# Reshaping a minibinder against an HxlR-type helix-turn-helix protein

The site on this HTH hxlR-type domain-containing protein poses a mixed chemical problem. Its helices expose aliphatic and aromatic side chains, interspersed with charged groups and bordered by loops whose backbone offers hydrogen bonds. A binder has to cover the nonpolar surface without leaving those polar groups buried and unpaired.

Target sequence: MVTKVSEYGICPFATTQRVLTGKWALVIIYQLSTGTKRFNELQRLIPGITQTILTRHLRQLENDKIVERKVYAEVPPRVEYSLTEMGRKFQGVLDAIENWGLEYIEILN

Starting minibinder, 79 residues: SDESKPLFRMILAQLFIQYGFLAAGGASPEILEKFKDRLKRVKKAKKRGDSDDIYSEFIKFLQSIDDDDFDKAAEKLRS

In silico complex, binder last:
């Protein structure tokens, strides 16, 4: 029996790891959780992120179906970013981490 | 207060993941102690309910970490 395992590259666990291990991914998700944002608005809200890095993270989050990119036909075109339904549901993962982490912090004191 | 809850959630997730990276990479006791200190600062900021202070401290933390160092730690986690 041969299992051709590319499951780590396709499975939800791999997607979760990419989101959690991206240096700026969670802060981008946080900023989008408060509402739809344009690129320059996101960059201003995240001091220290470069345009190149923000572009890469937004592309990855869009590819992972966490972020939605919308282009409005205007002159010049208006581009907006927001969380997808799945991006908003990622909150359950963060809730679990928060609950555990609050207890863990008490132990470290 | 409740307004800082999503921010605090994001920060804790990031810090716990980074702690795992540092521990897996054999981080010195000094580095692990600095990590504990940052968790303590975040806890104090949450107790005060000052979300701007929480966010500012977290941004300073991210700025202090080289992107390459973070990527290396993330690769070790996936290997």
């Amino acid at each position: 029996m041969v299992t051709k395992v590319s499951e780590y590259g396709i499975c939800p666990f791999a997607t979760t790891q990419r989101v959690l291990t991206g240096k700026w991914a969670l802060v981008i998700i946080y900023q989008l959780s408060t509402g739809t944002k344009r690129f320059n608005e996101l960059q201003r809200l995240i001091p220290g992120i470069t345009q190149t890095i923000l572009t890469r993270h937004l592309r990855q989050l869009e590819n992972d179906k966490i972020v939605e990119r919308k282009v409005y036909a205007e002159v010049p075109p208006r581009v907006e970013y927001s969380l997808t339904e799945m991006g908003r549901k990622f909150q359950g993962v963060l809730d679990a981490i928060e609950n555990w982490g609050l207890e863990y912090i008490e132990i470290l004191n | 207060s409740d307004e800082s809850k999503p921010l605090f959630r994001m920060i804790l997730a990031q810090l716990f993941i980074q702690y795992g990276f540092l521990a897996a990479g054999g981080a010195s006791p000094e580095i692990l102690e600095k990590f504990k200190d940052r968790l303590k600062r975040v806890k104090k900021a949450k107790k005060r309910g000052d979300s701007d202070d929480i966010y500012s401290e977290f941004i300073k933390f991210l700025q202090s970490i080289d992107d390459d160092d973070f990527d290396k730690a993330a690769e070790k986690l996936r290997s």

All structures and binding outcomes here come from computation, and none has been measured.

The starting binder meets the target mainly through its first and third helices, with further contacts from the second and fourth. Each round makes one or more substitutions in the baseline, the best design so far, and compares the result with it.

## Round 1: Phe70 to Leu

Replacing Phe70 with Leu leaves predicted binding about the same. In the binder's fourth helix, the phenyl ring rests against target Thr21 and Lys23, whereas the smaller leucine reaches only Lys23. Elsewhere, binder Leu39 leaves target Ile105, and binder Lys43 loses its salt bridge to target Glu106. These losses carry no evident cost, but nothing is gained, so Phe70 stays.

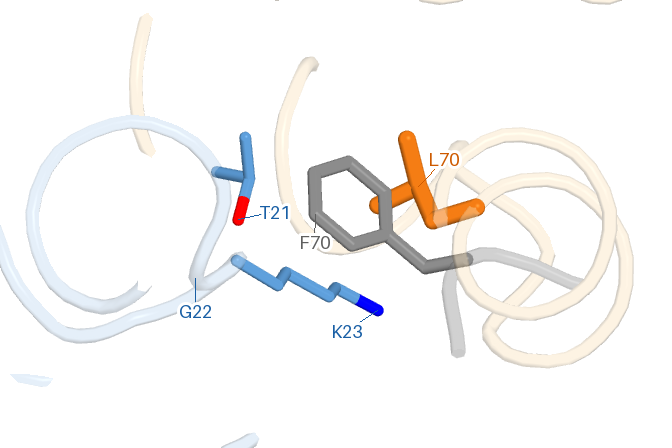
Phe70 to Leu near target Thr21, Gly22 and Lys23, with the old side chain in gray, the new one in orange and target residues in blue. Here and below, any dashes link polar atoms that lie close in one sampled model; the text follows the consensus of the predictions, so the two can differ.

## Round 2: Arg9 to Lys

With Lys in place of Arg9, the design ranks about level with the baseline. Either side chain extends from the first helix along target Leu94, Asp95 and Glu98 and forms a salt bridge with Asp95. A long chain with a positive tip seems sufficient here. Binder Lys43 again loses its pairing with target Glu106, and the baseline keeps Arg9.

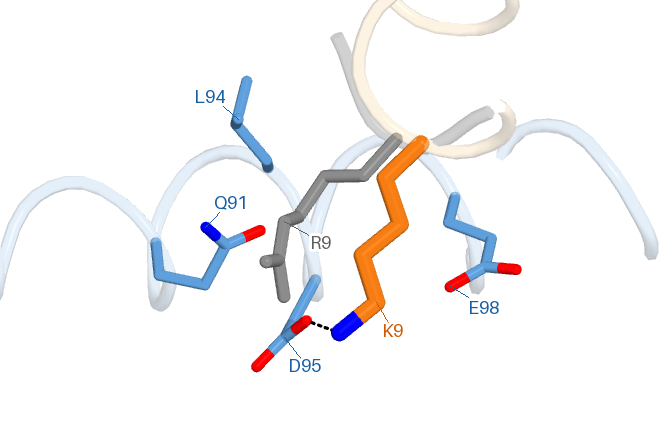
Arg9 to Lys beside target Gln91, Leu94, Asp95 and Glu98.

## Round 3: Lys36 to Met

Changing Lys36 to Met makes little difference to the modelled interface. This second-helix lysine lies against target Leu108, while methionine only grazes target Ile105 and Asn109. Removing the charge creates no substantial hydrophobic contact, and the substitution is dropped.

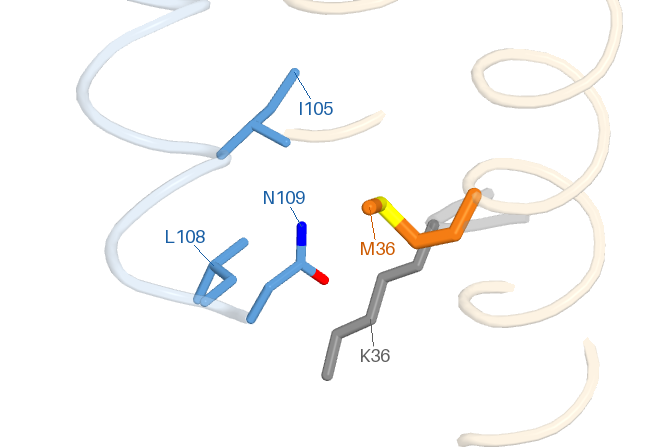
Lys36 to Met near target Ile105, Leu108 and Asn109.

## Round 4: Leu12 to Ser and Tyr55 to Asn

Together, Leu12 to Ser and Tyr55 to Asn are predicted to weaken binding. The complex no longer has a reliable modelled arrangement, so the new contacts cannot be read.

In the baseline, Leu12 in the first helix meets target Glu98 and Leu102. Tyr55 in the third helix lies against target Val27 and Tyr30 and hydrogen bonds to target Gln31 and the backbone of Leu45. Small polar replacements plausibly give up both coverage and reach, though either could be responsible. Neither is kept.

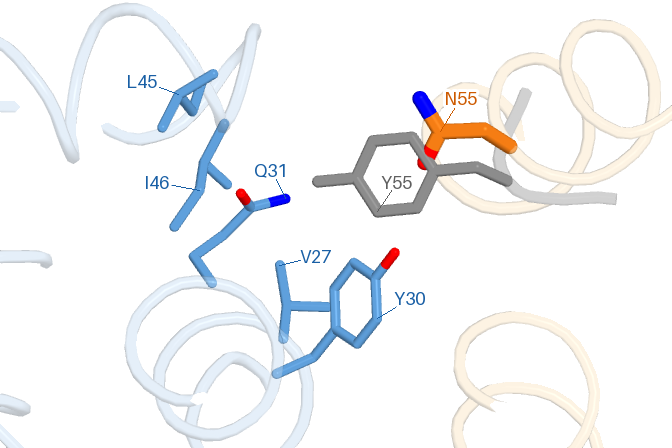
Tyr55 to Asn among target Val27, Tyr30, Gln31, Leu45 and Ile46.

## Round 5: Ile17 to Met

Substituting Met for Ile17 has essentially no effect on predicted binding. Isoleucine sits against target Leu20 from the first helix, and the more flexible methionine merely brushes it. Binder Asp67 gains a hydrogen bond to target Trp24, while binder Leu39 parts from target Ile105. The changes may offset one another, and Ile17 remains.

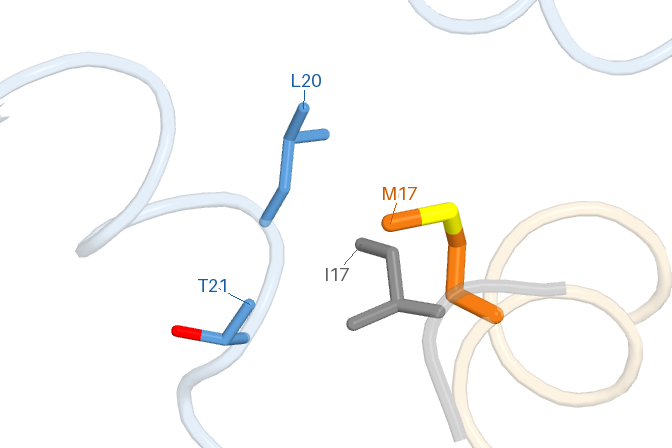
Ile17 to Met beside target Leu20 and Thr21.

## Round 6: Phe16 to Met

The Phe16 to Met variant ranks much as the baseline does. From the first helix, phenylalanine covers target Ile97, Trp100, Gly101 and Tyr104. Methionine covers nearly the same patch, exchanging Ile97 for Ile105. This suggests that nonpolar bulk matters more here than aromaticity. The baseline retains Phe16.

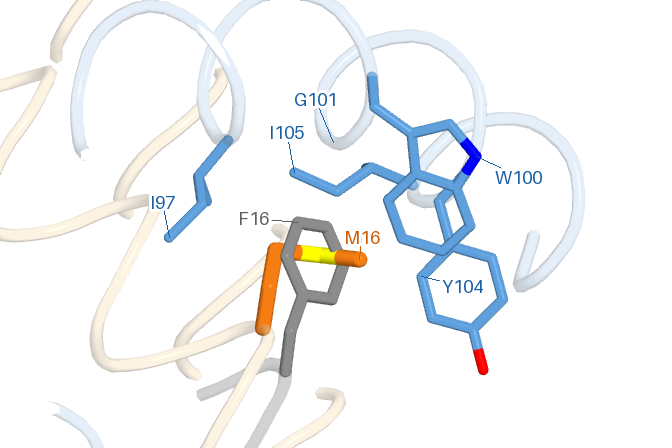
Phe16 to Met against target Ile97, Trp100, Gly101, Tyr104 and Ile105.

## Round 7: Lys36 to Phe

Putting Phe at Lys36 leaves the modelled interface about as good as before. The lysine's contact with target Leu108 disappears, and the ring finds no lasting partner on the target. Taken with the methionine result, this points to a peripheral position that contributes little. Lys36 stays.

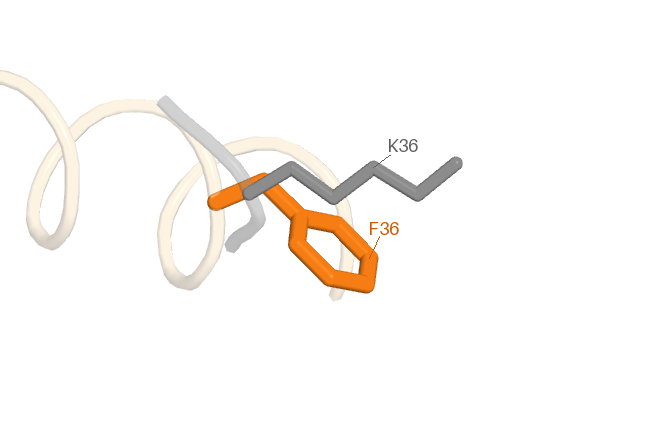
Lys36 to Phe, with the old binder laid onto the new pose and no target residue close enough to be drawn.

## Round 8: Ala13 to Leu and Tyr55 to His

The design combining Ala13 to Leu with Tyr55 to His is predicted to bind worse. Its placement on the target is too uncertain to assign contacts. Ala13 lies in the first helix against target Leu94 and Ile97, where leucine might not fit. Histidine is aromatic but shorter than tyrosine, and may be unable to reach target Gln31 and Leu45. Tyr55 has so far been changed only alongside another residue, so its own share is unresolved. Both substitutions are discarded.

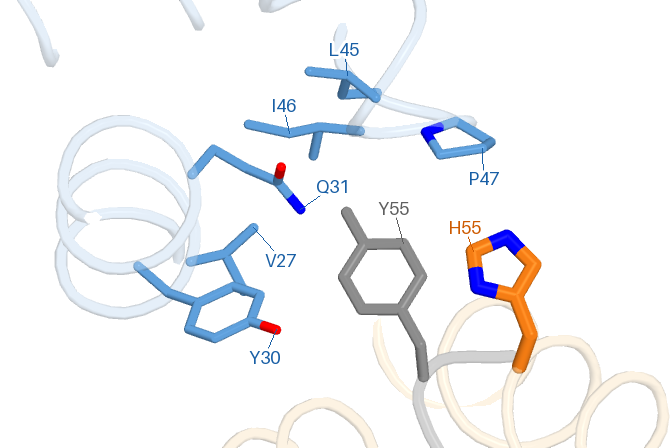
Tyr55 to His near target Val27, Tyr30, Gln31, Leu45, Ile46 and Pro47.

## Round 9: Pro6 to Ile

Exchanging Pro6 for Ile is predicted to strengthen binding. Near the start of the first helix, proline only skims target Tyr30, whereas isoleucine settles against it. Binder Glu3 also gains contact and a hydrogen bond with that tyrosine, and binder Met10 shifts from target Val27 to Ile29.

A branched hydrocarbon suits an aromatic surface, and removing proline restores a backbone NH, which may steady the helix. Either effect could contribute. Ile6 enters the baseline.

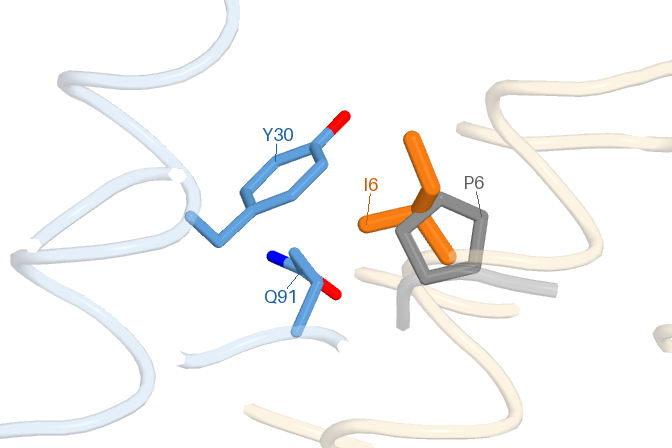
Pro6 to Ile near target Tyr30 and Gln91.

## Round 10: Ala13 to Lys and Ala74 to Gly

When Ala13 becomes Lys and Ala74 becomes Gly, the modelled interface deteriorates. Ala13 had touched target Ile97, and Ala74 in the fourth helix had lightly brushed target Thr21. Neither replacement holds a consistent contact. Binder Arg9 also loses its hydrogen bond to target Gln91 and its contact with Leu94, and binder Glu3 lies less closely against target Tyr30.

Lysine brings length and charge to a tight nonpolar spot, while glycine tends to destabilize helices. Both are plausible causes, and both alanines are retained.

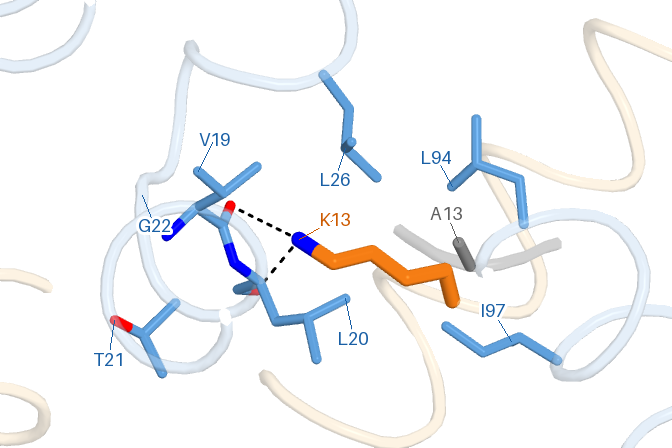
Ala13 to Lys near target Val19, Leu20, Thr21, Gly22, Leu26, Leu94 and Ile97.

## Round 11: Gln14 to Asn and Gln63 to His

Pairing Gln14 to Asn with Gln63 to His is predicted to boost binding greatly. In the first helix, Gln14 had only slight contact with target Lys23 and Leu26, while the shorter asparagine nestles against Leu26. In the third helix, His63 preserves the glutamine's hydrogen bond to the backbone of target Pro47 and adds contact with Trp24 and Gly48. Imidazole suits such a spot because it combines a flat surface with hydrogen-bonding nitrogens.

Binder Met10, Ala13 and Ile17 gain contact with target Val27, Leu94 and Ile97, respectively. Binder Glu3 releases target Tyr30, and Met10 leaves target Ile29. The first helix appears to reseat, but the benefit cannot be divided between the substitutions. Both are carried forward.

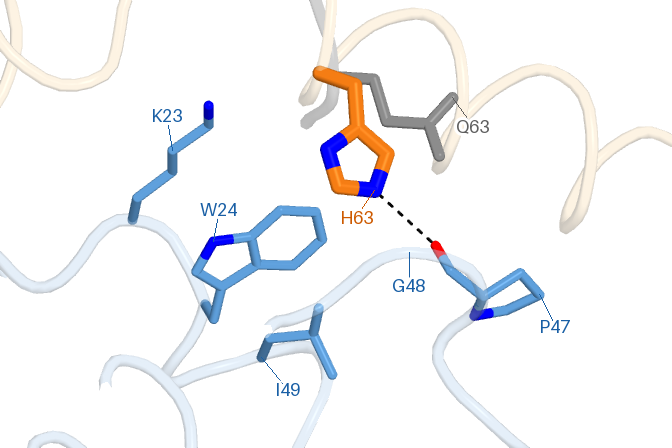
Gln63 to His beside target Lys23, Trp24, Pro47, Gly48 and Ile49.

## Round 12: Leu62 to His

Leu62 to His ranks far worse than the baseline. This third-helix leucine rests against target Trp24, and its backbone hydrogen bonds to target Lys23. Histidine keeps these interactions, adds a hydrogen bond to the Lys23 backbone and touches Lys23 and Val27.

However, binder Ile59 loses target Trp24 and Val27, and binder Lys43 loses target Leu102. New contacts from binder Arg9 and Phe58 evidently do not compensate. A polar ring may be costly to bury here and may displace its neighbour, so added contacts need not mean a better fit. Leu62 is kept.

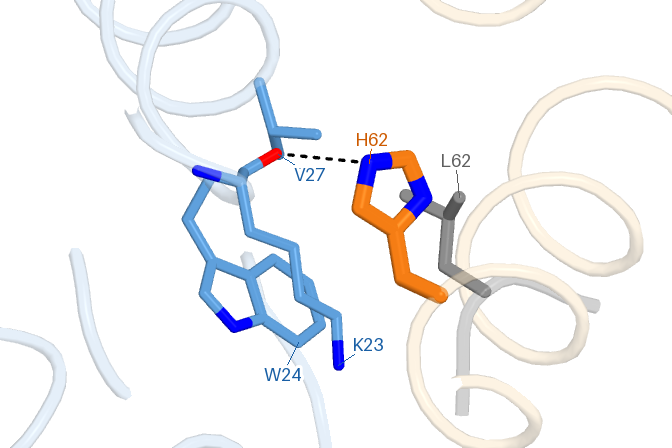
Leu62 to His against target Lys23, Trp24 and Val27.

## Round 13: Ile59 to Phe

Enlarging Ile59 to Phe is predicted to diminish binding sharply. Isoleucine projects from the third helix among target Trp24, Val27 and Pro47. With phenylalanine, no dependable binding geometry emerges. The likely explanation is that a broad, rigid ring cannot fit the space filled by a compact branched chain. The baseline keeps Ile59.

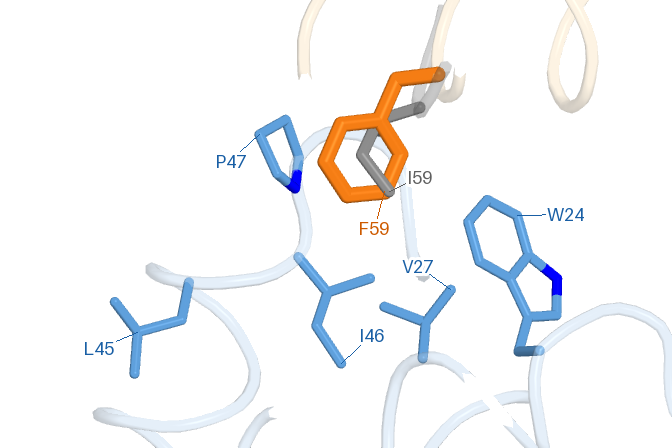
Ile59 to Phe among target Trp24, Val27, Leu45, Ile46 and Pro47.

## Round 14: Asn14 to Met

With Asn14 changed to Met, the design is predicted to bind much worse. Both residues contact target Leu26, so the differences lie elsewhere. Binder Ile6 leaves target Tyr30, binder Lys43 leaves target Leu102, and binder Lys46 loses its salt bridge to target Glu98. Binder Arg9, Phe58 and Leu62 pick up contacts.

Methionine, like the original glutamine, is longer than asparagine and may alter how the first helix sits. Greater hydrophobicity alone does not help, and Asn14 stays.

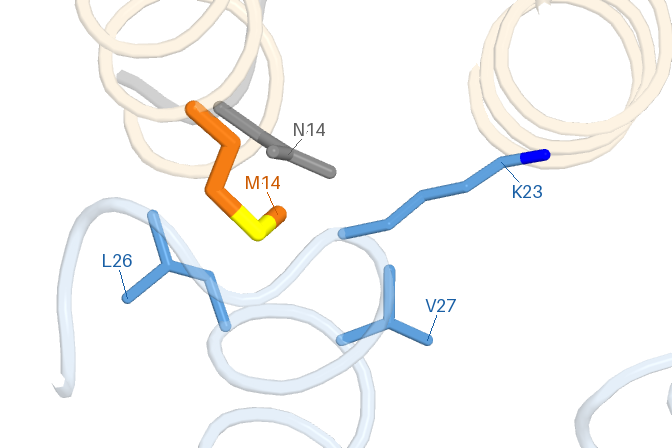
Asn14 to Met near target Lys23, Leu26 and Val27.

## Round 15: Ile54 to Thr

On changing Ile54 to Thr, the modelled interface improves. Neither residue makes a sustained contact with the target from this third-helix position. The visible difference is that binder Phe58, a turn along the helix, now meets target Val27. A small adjustment within the binder is possible, but that contact also appeared in designs that ranked far worse, so it does not explain the gain by itself. Thr54 joins the baseline.

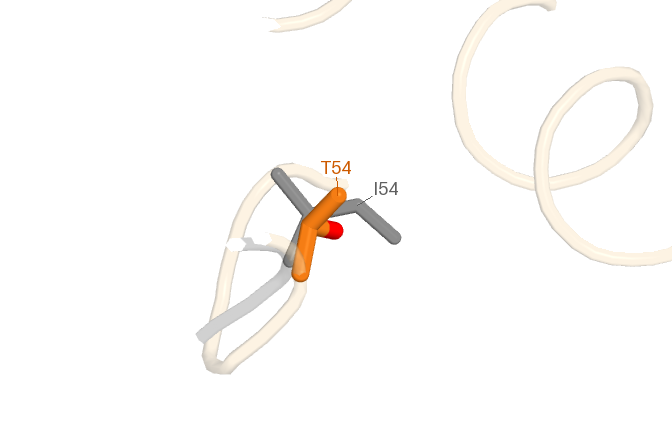
Ile54 to Thr, with no target residue close enough to be drawn.

## Round 16: Phe70 to Leu

In the present baseline, Phe70 to Leu is predicted to weaken binding. Both side chains touch target Lys23, but the hydrogen bonds of binder Gln18 move from the backbone of target Gly22 and Lys23 to that of Leu20 and Thr21. Binder Arg9 trades its hydrogen bond with target Gln91 for a salt bridge with Asp95.

The same substitution was neutral in round 1, before Gln18 had these partners. The ring may now support an arrangement that the starting design lacked. Phe70 is retained.

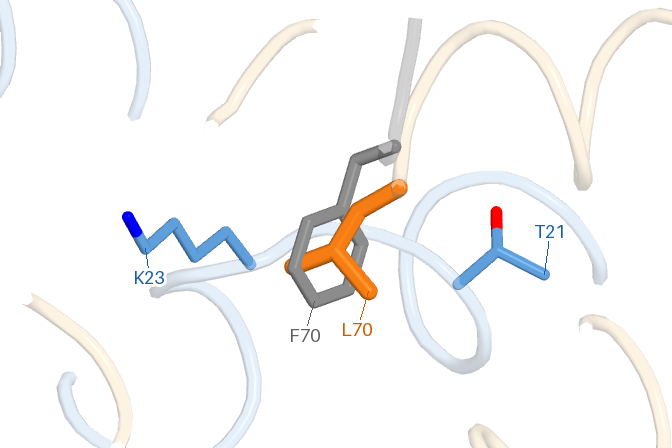
Phe70 to Leu beside target Thr21 and Lys23.

## Round 17: Asp66 to Pro

Introducing Pro at Asp66 leaves predicted binding virtually unchanged. The position lies in the loop before the fourth helix, and either residue only glances off target Lys23. Binder Arg9 gains a salt bridge with target Asp95, without clear benefit. The loop seems to tolerate proline, but the substitution is not adopted.

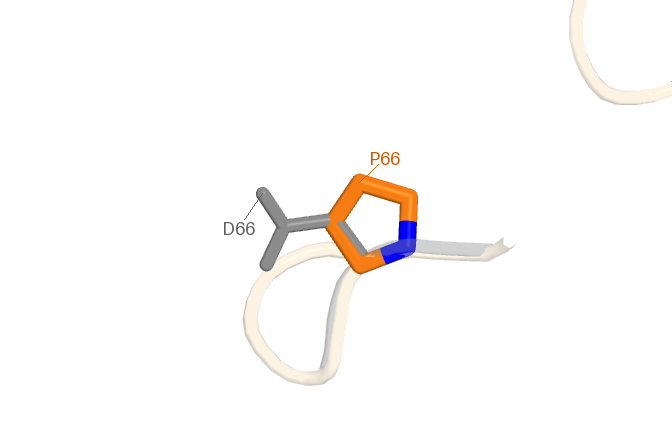
Asp66 to Pro, with no target residue near enough to appear.

## Round 18: Leu7 to Phe and Phe70 to Gln

The combination of Leu7 to Phe and Phe70 to Gln ranks far worse. Position 7 in the first helix still meets target Tyr30, and position 70 still meets target Lys23. Yet binder Tyr55 loses contact with Tyr30, and binder Gln18 abandons the backbone of target Gly22 and Lys23 for that of Thr21. Binder Arg9 gains the salt bridge with target Asp95.

The Gln18 shift echoes round 16, again suggesting a supporting role for Phe70, while the larger Phe7 may crowd the target tyrosine. Their effects cannot be separated, and neither substitution is kept.

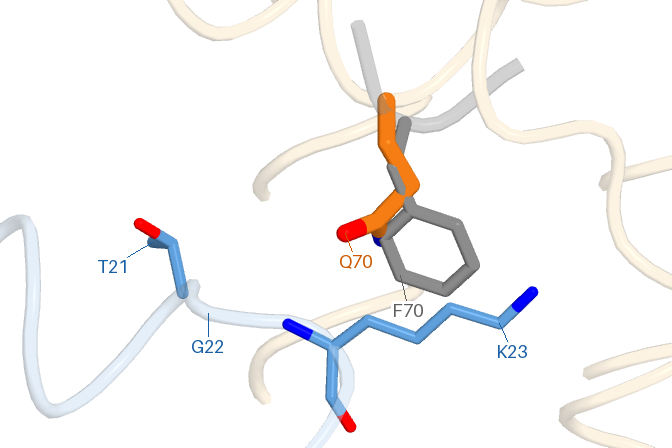
Phe70 to Gln near target Thr21, Gly22 and Lys23.

## Round 19: Lys5 to Arg

Swapping Lys5 for Arg produces no appreciable change in predicted binding. Both residues are positive, and neither engages the target consistently from this early position in the first helix. Binder Arg9 gains contact with target Glu98, but the baseline stands.

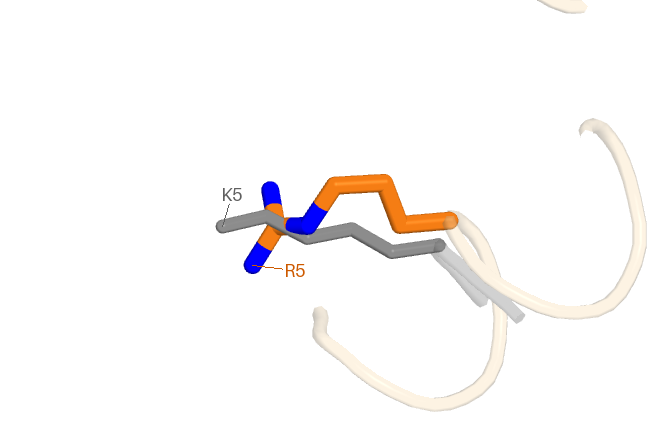
Lys5 to Arg, with no target residue close enough to be drawn.

## The resulting design

The best design is the one from round 15, carrying Pro6 to Ile, Gln14 to Asn, Ile54 to Thr and Gln63 to His. It is predicted to bind far better than the starting design, and its interface is modelled with confidence.

Final sequence: SDESKILFRMILANLFIQYGFLAAGGASPEILEKFKDRLKRVKKAKKRGDSDDTYSEFIKFLHSIDDDDFDKAAEKLRS

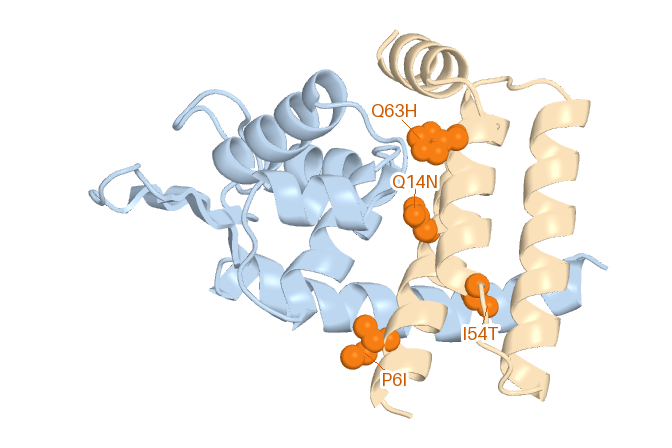
The whole final complex, with the target in pale blue, the binder in pale orange and side chains that differ from the start as orange spheres.

## What this target wants from a binder

The predictions favor a closely fitted, largely nonpolar first helix. Binder Ile6, Leu7 and Met10 cover target Tyr30, while binder Leu12, Ala13, Phe16 and Ile17 follow the target helix from Leu94 to Ile105. Position 16 accepts Phe or Met. Small residues appear preferable at positions 13 and 14, with Ala against target Leu94 and Ile97 and Asn against target Leu26.

In the third helix, the models favor aliphatic Ile59 and Leu62 against target Trp24. They are flanked by Tyr55 and His63, whose rings combine surface contact with hydrogen bonds to the target backbone, although neither was tested alone. Thr54 is preferred to Ile for reasons that remain unclear.

Polar contacts complete the predicted interface. Binder Gln18 bonds to the backbone of target Gly22 and Lys23, apparently supported by Phe70. Target Lys23 also meets binder Asp67 and the backbone of binder Leu62 and Ile65. Positive side chains at binder positions 9, 43 and 46 face target Asp95, Glu106 and Glu98.

The clearest predicted penalties come from Phe at position 59, His at 62 and Met at 14, with a smaller one for Leu at 70 once the surrounding interface has changed. Enlarging Ala13 or shortening Tyr55 also looks risky, on the evidence of paired substitutions. The changes tried at positions 5, 36 and 66 make little difference. Overall, the predictions favor side chains matched to the available space over extra bulk or extra contacts.